# Edits to a minibinder against a Deinococcus response regulator receiver protein

The target is a response regulator receiver protein from Deinococcus.

Target sequence: MNRSGHVLIVEDNPADVELVRASVEDCGLLHHLHFVRDGEEALLFLRREGLHADAPQPRLVILDLNMPRLSGLEVLAALRAERLEVPAVIFTSSGDDGDRRRALALGAAAYLMKPVRFAEFCRVITALLQEHVPPLP

Starting binder sequence: SNFKKYQPIIEEVVEDVKEEIKKKGKVTLEELDDLLLKNYPDLLEKVPKTVVMATVIKRLKGSTDEELEAFFDEVLEDHNQ

Predicted starting complex, target first:
Amino acid sequence: MNRSGHVLIVEDNPADVELVRASVEDCGLLHHLHFVRDGEEALLFLRREGLHADAPQPRLVILDLNMPRLSGLEVLAALRAERLEVPAVIFTSSGDDGDRRRALALGAAAYLMKPVRFAEFCRVITALLQEHVPPLP
Amino acid sequence: SNFKKYQPIIEEVVEDVKEEIKKKGKVTLEELDDLLLKNYPDLLEKVPKTVVMATVIKRLKGSTDEELEAFFDEVLEDHNQ
């Protein structure tokens, strides 16, 4: 459907980066993928600050909760507080219902636990990307 | 190295996937997931499934032994930290 646009993936584990990359590609999506390894860099990317001053506006953020220094919940809180209107999907190994409820209360568009079934991953990602047409740069 | 310890089993997975590709034209990530859960539960008790899947995908895309060893050992050491 939408063949142009950008997805930001926030993940510090290289195996999870490779799996997320393969998963998005296997869904048949042709979006440009951007990877950052921690929440502070994620916020710089989304704010278009520092080394990310020329960053495109992503249509979707795929966000792990458990990261050093700045957690995924802290990133979500910052997105909400700054009214950065990008959908965020949590993709994390946390099975804690408290984490899930907190993430959804902070405005996460979905919560996917690793390892998620591929069909569910694709359904969620595709639906969110189809509902949001980003401004072209 | 940890990669060398698990490499024979990982190559078995790769060969199973290659055989399925010959039969069906491709193997989806869901089919790889199912294959691992059904046929390699002992491996998954010792190596996280995400690490196994990522390593298999990298091999299928043509990564060399040296590239896989560097990837696998780094990722498994970080996971065990």

All structures and outcomes described here are computed predictions, and none has been measured in the laboratory.

## Step 1: K61L

If the binder undergoes K61L, its complex with the target is predicted to form less readily than that of the starting design, which serves as the reference until a variant surpasses it. K61, on binder helix 4, forms salt bridges with target E18 and E25. Leucine cannot pair with these acidic side chains, which may be why the variant cannot be placed reliably on the target. The edit is dropped.

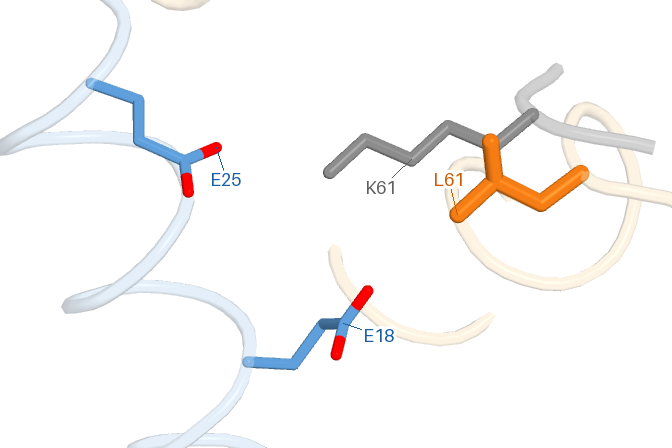
K61L beside target E18 and E25, with the old side chain in gray, the new one in orange and the target's residues in blue. Only one of the repeated predictions is pictured each time, with dashes for its possible hydrogen bonds; the text follows the consensus of the predictions, so the two can differ.

## Step 2: T50S

Computationally, the binder carrying T50S binds comparably to the reference. On helix 4, T50 rests against target L19. Serine keeps the hydroxyl but lacks the methyl group, and it hydrogen-bonds to target D16 instead, while binder I57 gains contact with target E18. The gains seem to balance the lost packing, and the reference keeps T50.

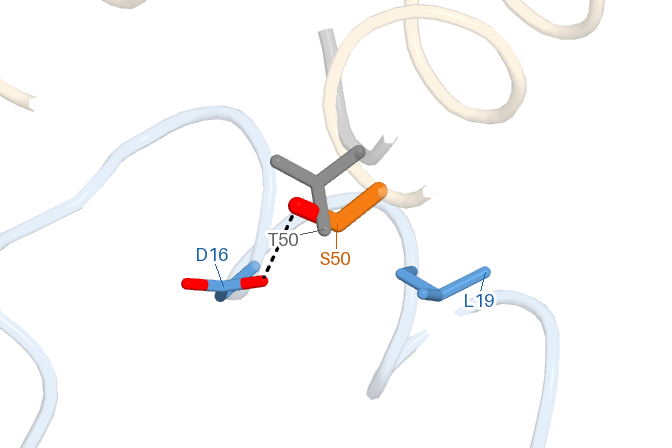
T50S with target D16 and L19.

## Step 3: L37R

After L37R, the binder is expected to show parity in affinity with the reference. L37, on helix 2, only grazes target R117, and the arginine replacing it makes no lasting contact with the target. In this design the position apparently has little to lose. The edit is not retained.

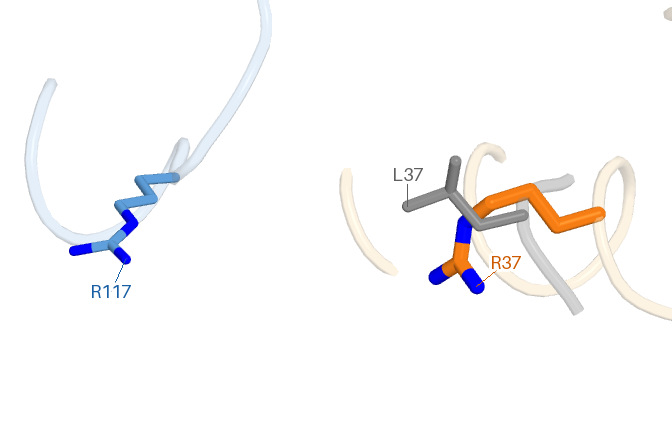
L37R with target R117.

## Step 4: M53H

With M53H in the binder, the complex is predicted to form less readily. M53, on helix 4, lies against target L19, whereas the histidine variant has no dependable binding geometry. A rigid, polar ring is probably a poor substitute for a flexible, nonpolar chain beside that leucine. M53 stays.

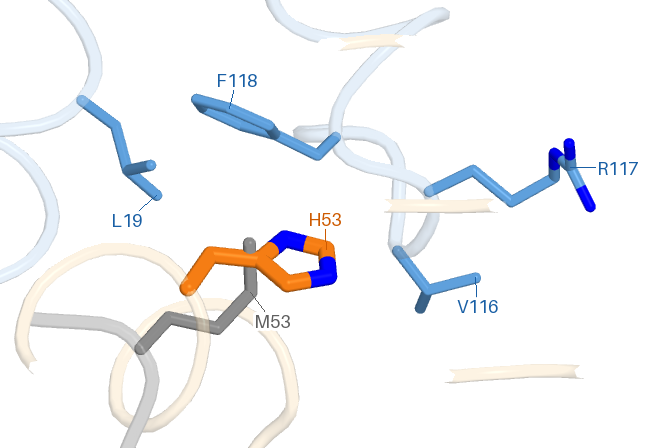
M53H with target L19, V116, R117 and F118.

## Step 5: D78K

In the computed comparison, the binder carrying D78K binds far more favorably than the reference. D78, on helix 5, has no persistent partner on the target. Lysine reaches target D12 and P14 and forms a salt bridge with D12, although it also approaches the positive charge of target R37. Replacing an acid near D12 with a longer, basic side chain plausibly outweighs that repulsion.

Other contacts shift as well. Binder E30 moves from target F118 to A119, binder M53 moves from target L19 to F118, binder E74 meets target P14, and binder K49 leaves target P115. The D78K variant becomes the reference.

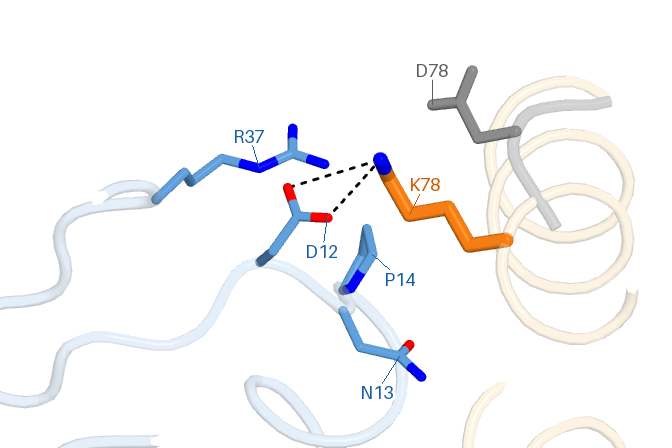
D78K with target D12, N13, P14 and R37.

## Step 6: L37W

After L37W, the binder shows a large loss in predicted affinity relative to the reference. In the D78K background, binder L37 packs against target R117. Tryptophan does not maintain this contact, and binder E74 also parts from target P14. The broad, rigid indole may not fit where leucine now sits, and the edit is discarded.

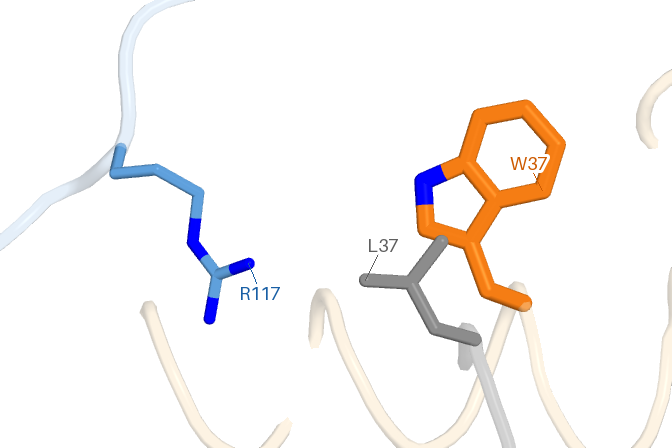
L37W with target R117.

## Step 7: V75Y

If the binder undergoes V75Y, its complex is expected to form much less readily. V75, on helix 5, sits against target P14 and A15, and with tyrosine in its place no trustworthy arrangement of the complex emerges. The helix probably passes too close to the target here to admit an aromatic ring. The reference is unchanged.

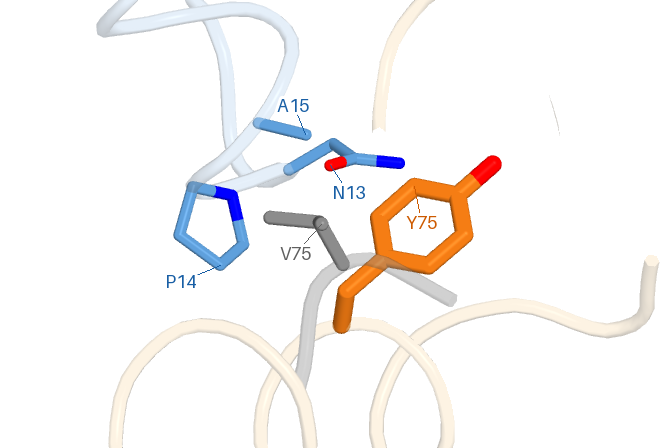
V75Y with target N13, P14 and A15.

## Step 8: E30I

As modelled, the binder carrying E30I binds far less favorably than the reference. Glutamate and isoleucine at this helix 2 position both touch target A119, so the local contact does not explain the result. Farther away, binder K58 loses target E18, and binder K61 loses its salt bridge with target E25 and comes near the like-charged target R21. The edit may unsettle how helix 4 sits, and it is not kept.

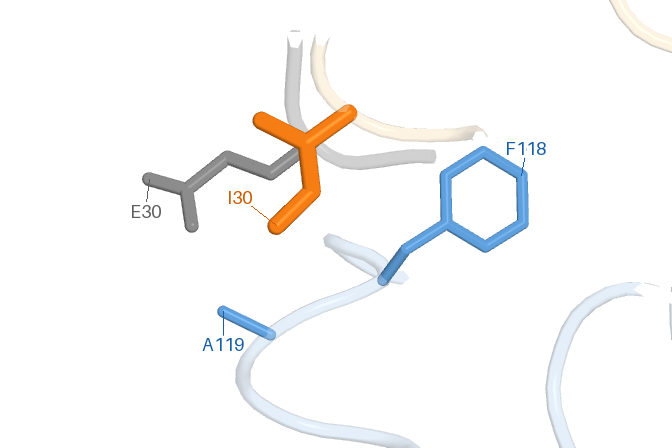
E30I with target F118 and A119.

## Step 9: E11M

After E11M, the binder is predicted to lose affinity relative to the reference. Neither glutamate nor methionine at this helix 1 position engages the target consistently, so the contacts offer no explanation. An effect on the binder's own fold or charge is possible. E11 is retained.

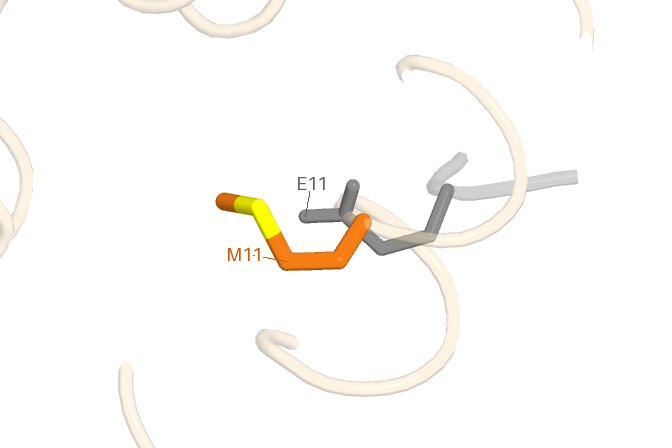
E11M, with no target residue near enough to be drawn.

## Step 10: F71S

With F71S, the complex is predicted to form far less readily. F71, on binder helix 5, packs against target P14, and the serine variant has no well-defined position on the target. Aromatic rings pair well with proline, and a small polar side chain presumably cannot cover the same surface. The reference keeps F71.

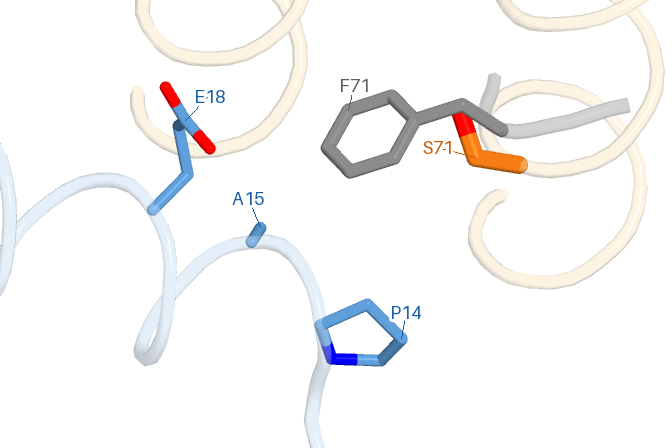
F71S, laid onto the earlier design's pose, with target P14, A15 and E18.

## Step 11: L29I

Computationally, the L29I binder binds about as well as the reference. L29, on helix 2, lies among target A22, S23, D26, F118 and C122. Isoleucine keeps only A22 and D26, including the backbone hydrogen bond to D26.

Elsewhere, binder E30 returns from target A119 to F118 and binder M53 regains target L19, while binder D33 and D34 lose their salt bridges with target R117 and binder K61 nears target R21. The contacts do not make clear why so much rearrangement costs so little. L29 remains in the reference.

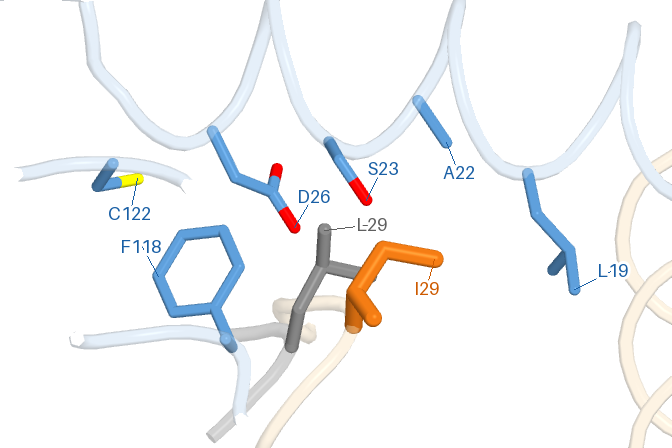
L29I with target L19, A22, S23, D26, F118 and C122.

## Step 12: L37A

After L37A, the binder is expected to show lower affinity than the reference. Alanine lacks leucine's contact with target R117, and the salt bridge from nearby binder D33 to that arginine disappears too. Packing is also lost between binder E74 and target P14, and between binder K78 and target D12. In this background, leucine may help hold R117 against the acids of helix 2. The edit is set aside.

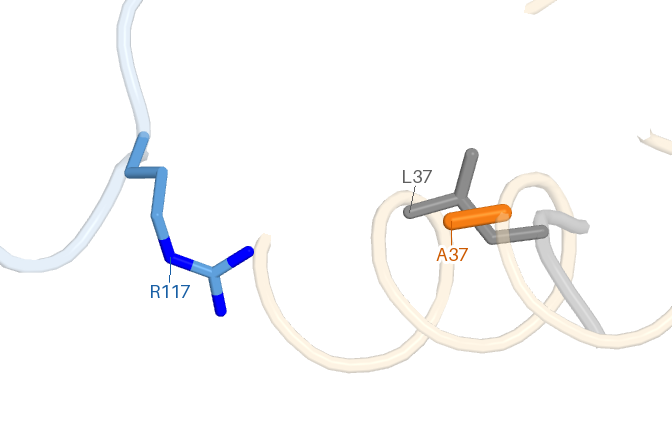
L37A with target R117.

## Step 13: K78E

If the binder undergoes K78E, its complex is predicted to form less readily. Glutamate on helix 5 gives up lysine's salt bridge and packing with target D12 and merely brushes target P14. Binder F71 gains target A15, but binder D33 loses its bridge to target R117 and binder E74 leaves P14. Both acids tried here rank below lysine, suggesting that complementing D12 matters more than complementing target R37. K78 stays.

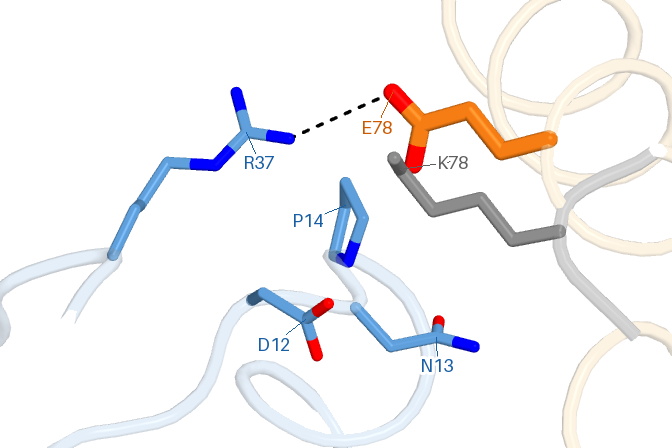
K78E with target D12, N13, P14 and R37.

## Step 14: D33S

By computation, the binder carrying D33S binds much less favorably than the reference. D33, on helix 2, forms a salt bridge with target R117, hydrogen-bonds to the backbone of target F118 and packs against that residue. Serine sustains none of this. Binder D34 also loses its bridge to R117, and binder E74 its contact with target P14. The carboxylate appears to anchor this region in a way that a short, neutral side chain cannot, and D33 is kept.

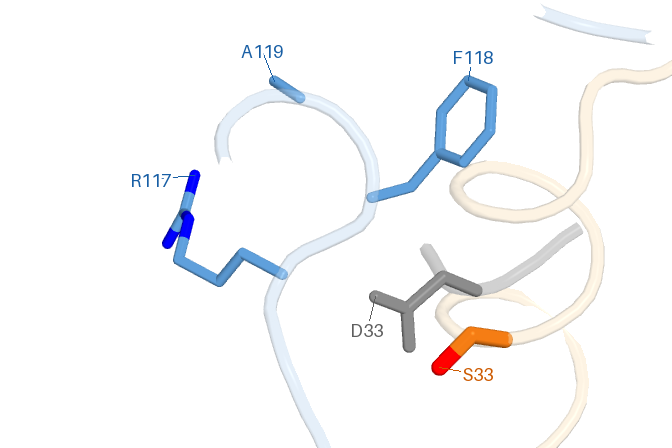
D33S with target R117, F118 and A119.

## Step 15: L37I

After L37I, predicted affinity is on a par with the reference. Isoleucine preserves the packing on target R117, although binder K78 no longer packs against target D12. Set beside alanine and tryptophan, this suggests that a medium aliphatic side chain suits the site once the R117 contact is established; arginine is tolerated in the starting design, where that contact is marginal. The reference retains L37.

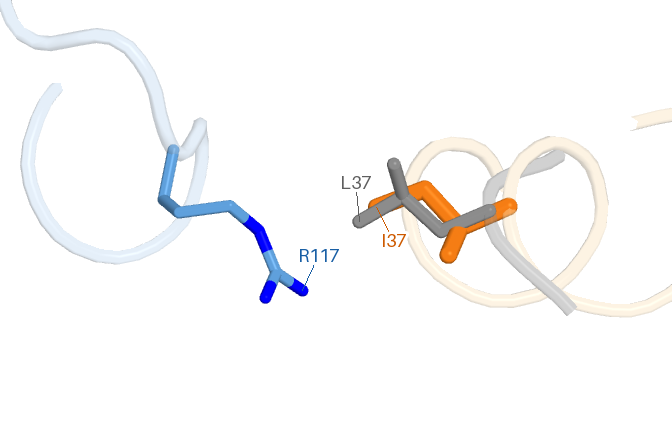
L37I with target R117.

## Step 16: V51I

With V51I in the binder, the complex is expected to form more readily. V51, on helix 4, has no stable target contact, while the slightly longer isoleucine just reaches target A15. Binder F71 also gains A15, though binder E74 and K78 lose their packing on target P14 and D12, respectively. Better filling of the space around A15 may be responsible, but so light a contact is only a partial explanation. V51I joins D78K in the reference.

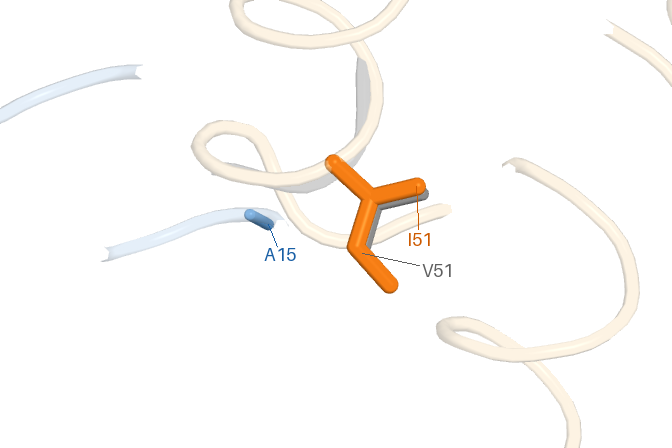
V51I with target A15.

## Step 17: K58G

As modelled, the binder carrying K58G binds far less favorably than the reference. K58 lies against target E18, and the glycine variant's placement on the target is uncertain. Glycine removes the side chain and its positive charge, and it may also loosen helix 4; any of these could contribute. The edit is dropped.

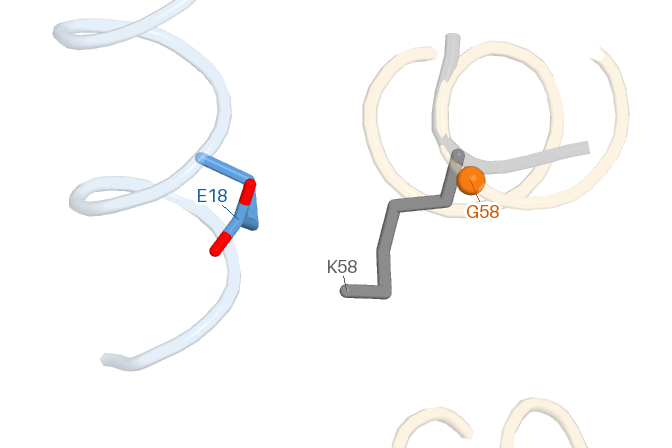
K58G with target E18.

## Step 18: V75S

After V75S, the binder is predicted to gain affinity over the reference. Valine on helix 5 offers only packing against target P14 and A15. S75 keeps the A15 contact and hydrogen-bonds to that residue's backbone, and it also bonds to target N13 through both its side chain and its own backbone. Together with the tyrosine result, this suggests a confined site with polar groups that a small hydroxyl-bearing residue can satisfy.

Meanwhile, binder E30 trades target A119 for a salt bridge with target R117, binder D33 adds packing on R117, and binder I51 settles against A15. Binder L29 loses its backbone hydrogen bond to target D26, and binder M53 leaves target F118. The edit is carried forward.

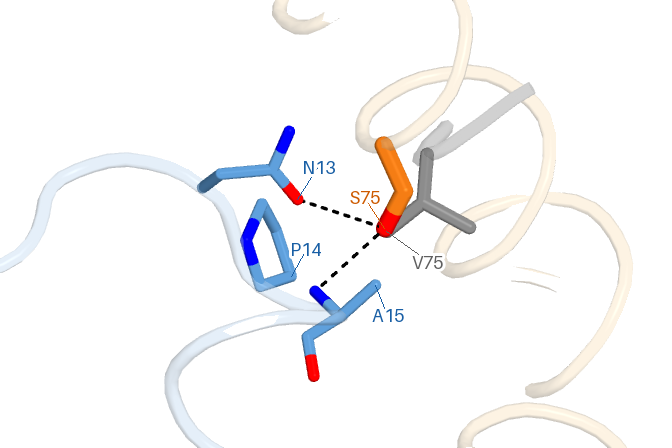
V75S with target N13, P14 and A15.

## The final design: V51I/V75S/D78K

The best design of the series carries V51I/V75S/D78K. It ranks far above the starting design, and its interface is predicted with confidence.

Final binder sequence: SNFKKYQPIIEEVVEDVKEEIKKKGKVTLEELDDLLLKNYPDLLEKVPKTIVMATVIKRLKGSTDEELEAFFDESLEKHNQ

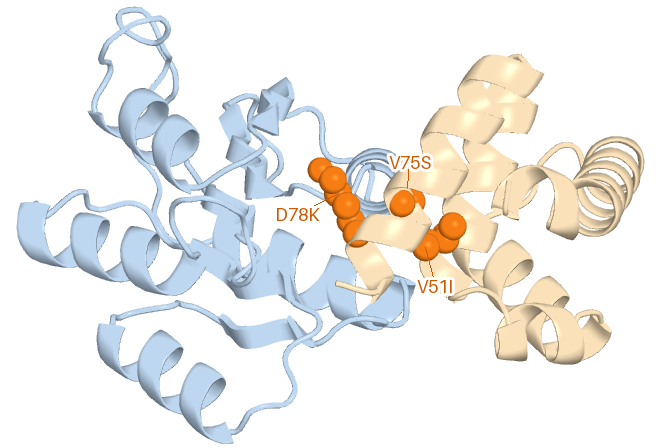
The whole final complex, with the target in pale blue, the binder in pale orange and the side chains changed by V51I/V75S/D78K as orange spheres.

## What the target wants from a binder

Along target D12 to A15, the predictions favor a close match of charge and size. They prefer lysine at binder position 78 to pair with D12, serine at 75 to hydrogen-bond with N13 and the A15 backbone, phenylalanine at 71 to cover P14, and isoleucine at 51 to reach A15.

Along the target helix bearing E18 and L19, they favor keeping binder K58 and K61 opposite the acidic surface, with the nonpolar M53 beside L19. Around target R117, they favor the acidic face of binder helix 2, particularly D33 and E30, supported by leucine or isoleucine at 37. Binder D34 also pairs with R117, but its contribution is untested. Binder positions 29 and 50 contact the target yet tolerate the conservative edits tried.

The predictions disfavor stripping charge from binder positions 30, 33, 58 and 61, placing an acid at 78, and putting histidine at 53 or serine at 71. They also count against a bulky ring at 37 or 75, alanine at 37 and, for reasons the contacts do not reveal, methionine at 11.